# Minibinder variants against TsaE

The target is tRNA threonylcarbamoyladenosine biosynthesis protein TsaE from Treponema pallidum.

Target sequence: MRCVSRSAQDTARWGTVVGRLLEEGSVVVLQGALAAGKTCFVKGLALGLGIQEEITSPTFTLLAVYHGRLTLYHMDVYRLASLEDFFDIGAQECVYGTGVCVIEWGERVASELPEYTVTISLRVLADGNREITVA

Starting binder: PSPLTRIAIRRFRRYKKVMEEIAEEVTDDNLEALKFFLMVANKYLKFVKKLDPALYEYQARELNKVFEDFLKRYYAR

The predicted pose of the binder on its target:
Amino acid sequence: MRCVSRSAQDTARWGTVVGRLLEEGSVVVLQGALAAGKTCFVKGLALGLGIQEEITSPTFTLLAVYHGRLTLYHMDVYRLASLEDFFDIGAQECVYGTGVCVIEWGERVASELPEYTVTISLRVLADGNREITVA
Amino acid sequence: PSPLTRIAIRRFRRYKKVMEEIAEEVTDDNLEALKFFLMVANKYLKFVKKLDPALYEYQARELNKVFEDFLKRYYAR
């Protein structure tokens, strides 16, 4: 089952649906090509957590932390050199902690994530819309 | 209960609460939102089924009940 997003606002709206359902210990992986809308989705997800701060992808710092209804650990592992670097930023504590962990490009570290991880895929369609699927 | 079972119960409570909140207003947008919500819940329910089949049956029944009750109202309008 899938849904189609017709705009950045629409992609963020689906992110907000996900953010509203998150509870302590939730882990979400976002996968999809560059510019597929992953960070837009996270902006919506953060609204679902009641986060008022501007969300930017931590592409170079790997991890950003925000505070809302739950603590959001926003990771981007596109530039990750090794799993040791993933551990060195404290990712295991984020993943298994009481907050919420959202990982852009998280398929790159899938072996380190719990079985209950939700994977959300964004794909750019031929008409420029986005397909959002859950796996 | 085990740590995994506590996670399962906590997530279920959140899922049901949010589904009930969305289901309060019968609109086309909320039907779409509930469908997307069930996609996310289905991934989670597969995990619960492996963990505890009896808990899975209960949780699946309760979430389906919320959706089915919404559908009855949606098609009756």

All structures and binding changes reflect a prediction model's assessment of each variant, not measurement.

## R11V and F37W

Binder R11 lies against target Y116 and hydrogen-bonds to its backbone, while F37 touches target V17 and L21. Swapping both is predicted to destabilize the complex greatly, so the starting design remains the incumbent. The mutant cannot be placed reliably, and neither swap can be singled out.

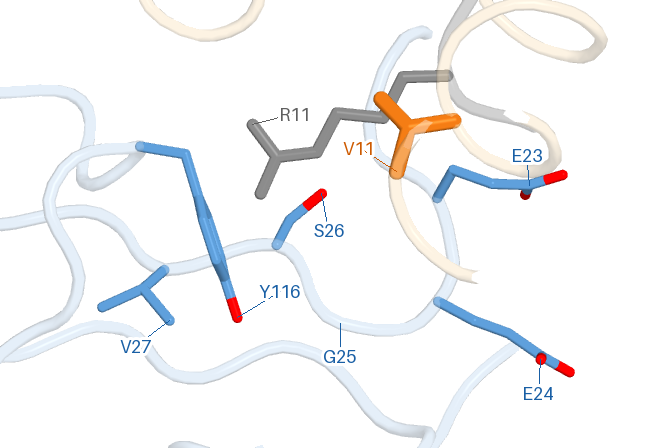
R11V near target S26 and Y116, with the old side chain gray, the new one orange and target residues blue. In every panel, a dashed line is a polar contact in that particular model; the description keeps to bonds found in a majority of the models.

## F36S

Binder F36 covers target C3, W14, V17, V18, I132 and V134. The serine mutant scores below the incumbent and has no dependable binding geometry. Serine is probably too small and polar for this hydrophobic patch.

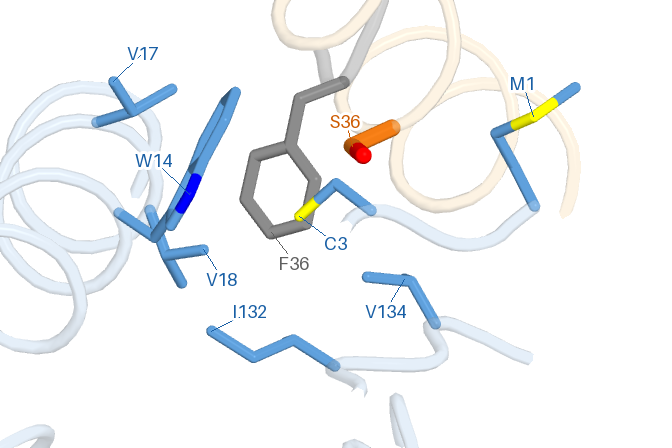
F36S beside target W14, V17 and V18.

## R11Q

This swap replaces the binder arginine that bonds to target Y116. The modelled interaction is essentially unchanged, and the incumbent stays. Q11 hydrogen-bonds to target S26 and the L21 backbone instead, apparently an even trade.

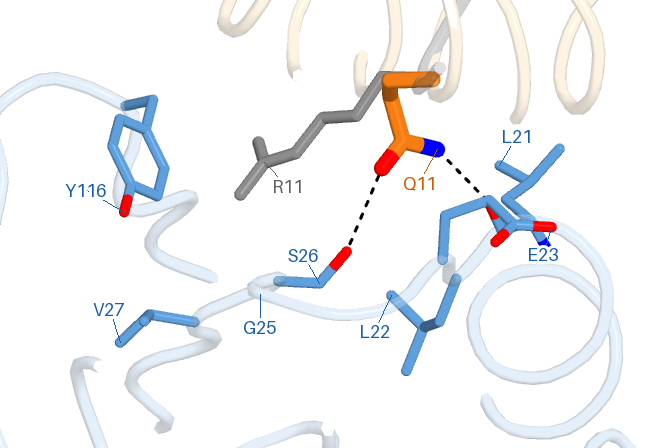
R11Q with target L21, S26 and Y116.

## R10N and V40F

Binder R10 touches target E23, and V40 meets target L21 and V134. The pair of swaps is computed to be unfavorable. No reliable arrangement emerges; phenylalanine may crowd the interface, but its effect is not isolated.

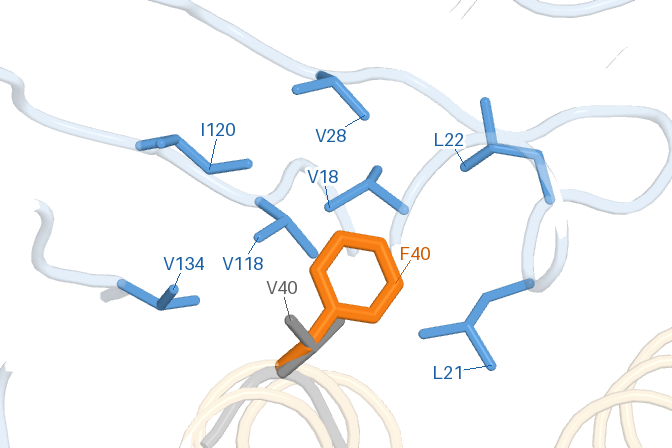
V40F among target L21, V118 and V134.

## R11N and M39W

Binder R11 engages target Y116, while M39 rests on target M1, R2 and V134. With both swapped, the modelled interaction gets weaker. The binder's placement is too uncertain for contacts to explain why.

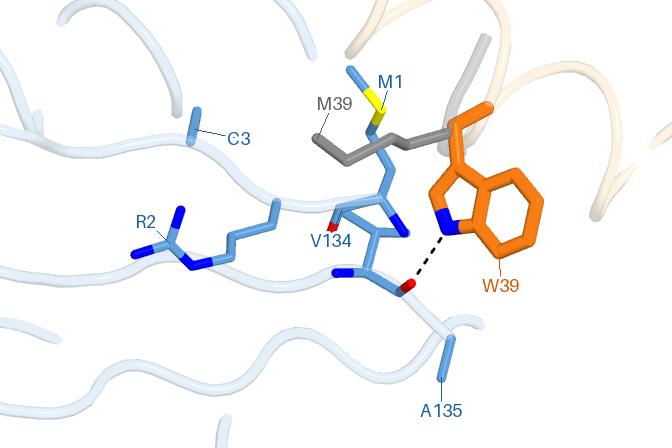
M39W near target M1, R2 and V134.

## I7M and R11Q

Binder I7 and R11, a turn apart on the first helix, both contact target Y116. This mutant scores far above the incumbent and replaces it. M7 stays on Y116, which binder Y44 now also reaches, and Q11 bonds to target S26 and the L21 backbone. Since R11Q alone is neutral, flexible methionine likely supplies the gain, by itself or together with glutamine.

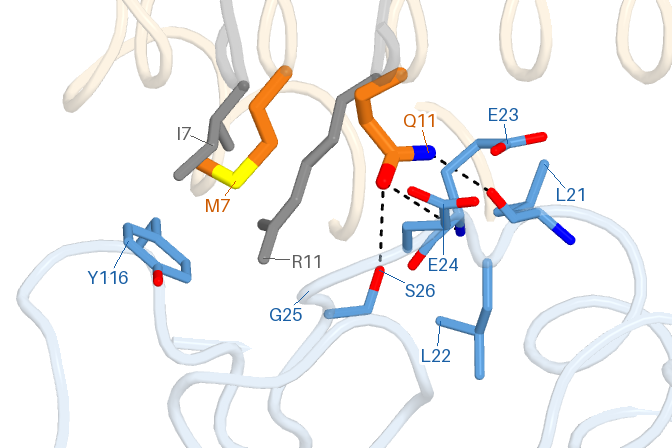
I7M and R11Q with target L21, S26 and Y116.

## M7L

The incumbent's M7 leans on target Y116. Leucine here is predicted to destabilize the complex and is not kept. L7 still touches Y116, so the difference may lie in shape, with unbranched methionine fitting the ring better.

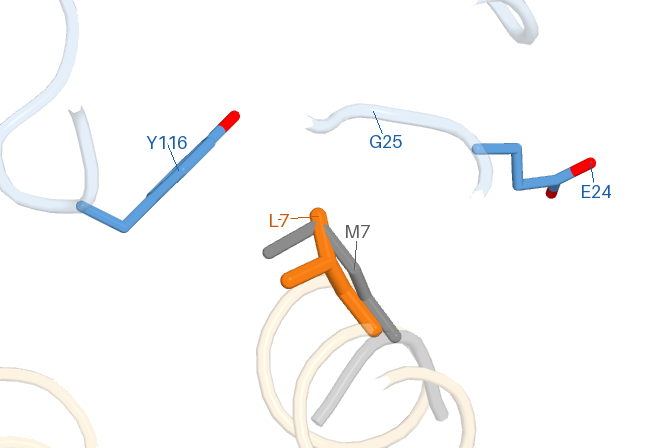
M7L beside target Y116.

## R14N and M39Y

Binder R14 bonds to the target R20 backbone and touches L21, E23 and R69; M39 contacts target M1, R2, T133 and V134. The modelled interaction gets much weaker. Both new residues form backbone hydrogen bonds, but binder V18 loses target L21 and binder K43 loses target V118. Lost packing may outweigh the added bonds.

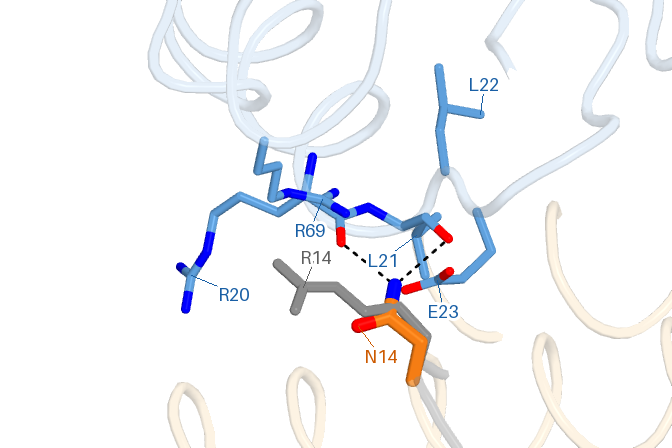
R14N near target R20, L21 and E23.

## V40L

Binder V40, on the second helix, sits against target L21 and V134. Leucine is computed to be highly favorable and joins the incumbent. L40 touches only V134 in this model, while binder R10 and R14 gain salt bridges to target E23. The longer aliphatic chain may seat the helices better, although its own contacts do not explain the gain.

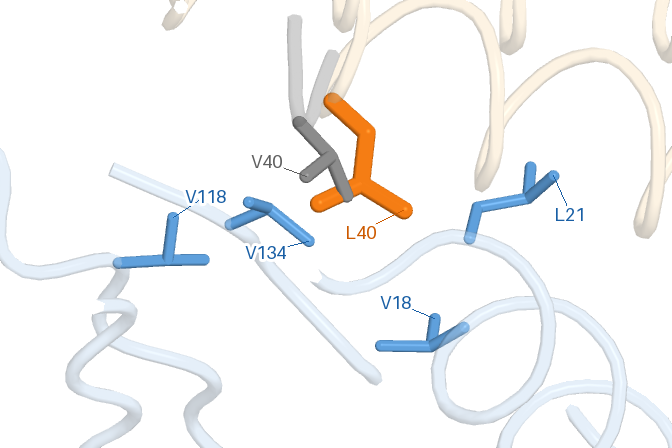
V40L among target V18, L21 and V134.

## F36L, F37A and K43A

Binder F36 spans a hydrophobic target patch including W14, V18 and I132, and F37 touches target W14 and V17. Binder K43 meets target V118, A135 and the T117 backbone. The mutant is predicted to stabilize the complex, and all three swaps carry forward. L36 contacts target W14, V17 and V18, A37 meets L21, and A43 retains V118 and A135. Smaller nonpolar side chains may collectively let the helix settle closer.

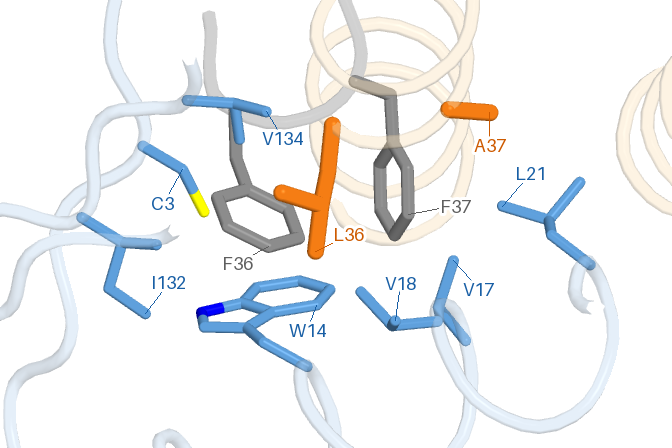
F36L and F37A facing target W14, V17, V18 and L21.

## L4V, R10T and E32Y

Binder L4 touches target Y116, R10 forms a salt bridge with target E24, and E32 lies on target W14. The mutant scores about level with the incumbent and is not adopted. V4 has no stable partner, T10 touches target E23, and Y32 stays on W14. These positions may be tolerant, or the effects may cancel.

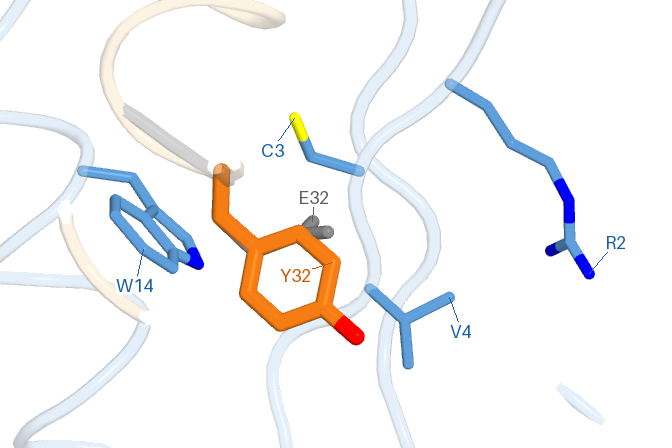
E32Y beside target C3 and W14.

## M7F and D29E

Binder M7 contacts target Y116, and D29 pairs with target R13. The modelled interaction gets slightly weaker. E29 keeps the salt bridge and F7 adds target G25, but binder Q11 loses its bonds to the target backbone. The rigid ring may displace this neighbor.

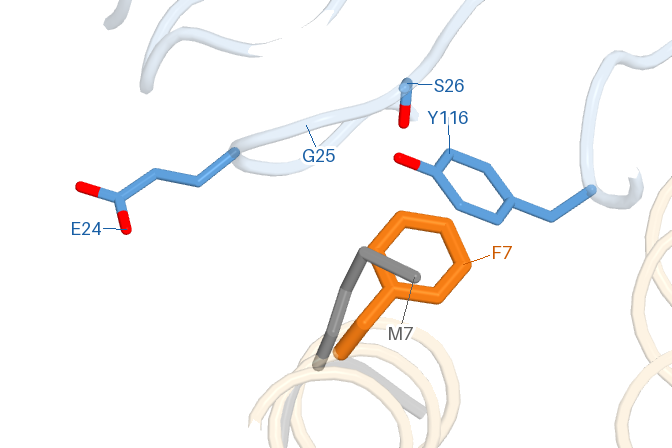
M7F near target G25 and Y116.

## R14Y, L38M and Y44I

Binder R14 bonds to the target R20 backbone, close to like-charged R69; L38 and Y44 touch target M1 and Y116, respectively. Together the swaps are computed to be unfavorable. Y14 adds a hydrogen bond to R69 and M38 keeps M1, but I44 only grazes target V118. Losing aromatic contact with Y116, along with binder Q11's existing bonds, may outweigh any relief of repulsion.

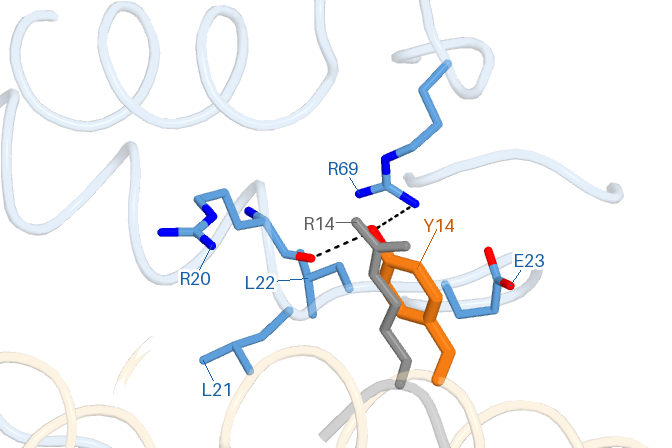
R14Y with target R20, E23 and R69.

## M7F, M39E and L40I

Binder M7 touches target Y116, M39 spans target M1, R2, T133 and V134, and L40 meets target L21 and V118. This mutant scores below the incumbent. F7 and I40 reach additional residues, whereas E39 loses R2 and T133. A charge against nonpolar M1 and V134 may be costly, though no swap is isolated.

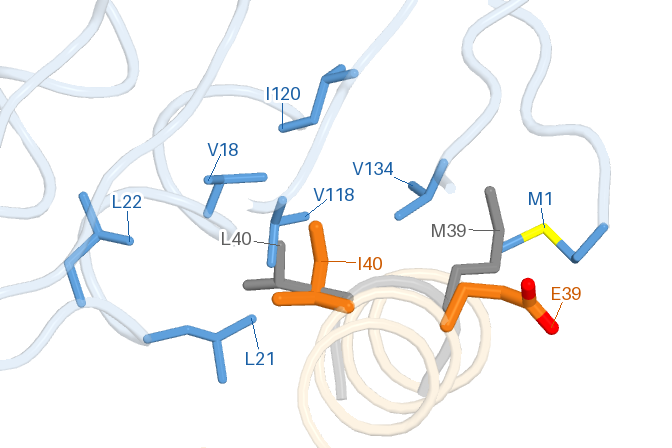
L40I and M39E near target M1, L21 and V134.

## Q11N

Binder Q11 hydrogen-bonds to target S26 and the backbones of L21 and E23. Asparagine is computed to be roughly neutral, and the incumbent keeps glutamine. The shorter N11 merely brushes E23 and S26, suggesting that those bonds add little net stability.

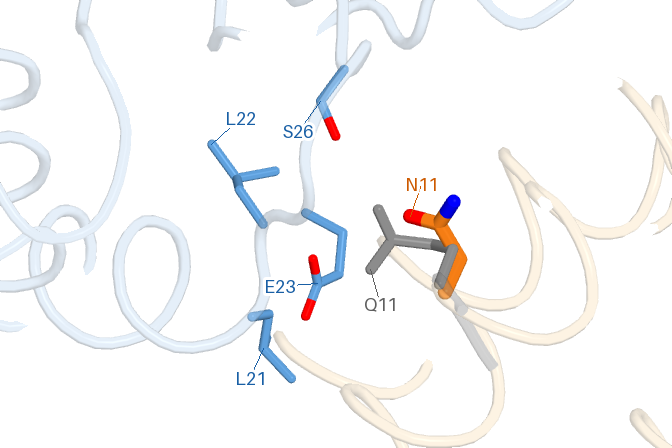
Q11N beside target L21, E23 and S26.

## The resulting design and what the predictions favor

The best design carries I7M, R11Q, F36L, F37A, V40L and K43A. Its predicted interface is confident and scores far above that of the start.

Final binder: PSPLTRMAIRQFRRYKKVMEEIAEEVTDDNLEALKLALMLANAYLKFVKKLDPALYEYQARELNKVFEDFLKRYYAR

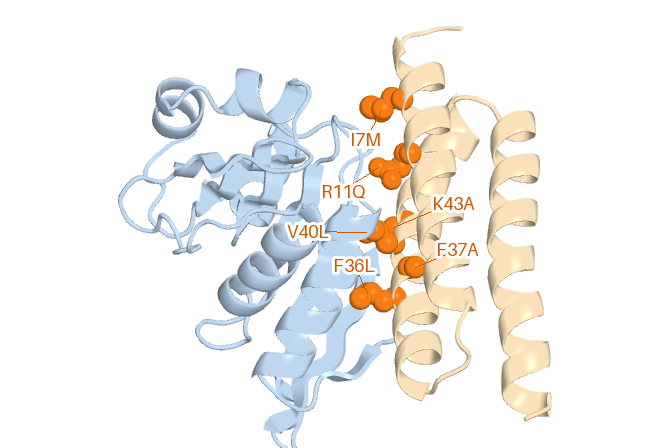
The final complex, with the target pale blue, the binder pale orange and side chains changed from the start as orange spheres.

The predictions favor a nonpolar face on the binder's second helix, against target W14, V17, V18, L21, V118 and V134. Leucine at binder position 40 has the clearest individual support, while leucine at 36 and alanines at 37 and 43 are supported only as a group. Around target Y116, the models prefer methionine at binder position 7 and retain tyrosine at 44. Position 11 accommodates glutamine or asparagine.

The models disfavor serine at binder position 36 and leucine at 7. Every mutant replacing binder R14, M39 or Y44, or placing phenylalanine at 7 or 40, also scores lower, although each includes other swaps. Overall, they favor moderately sized hydrophobic side chains at the center of the interface over added bulk or charge.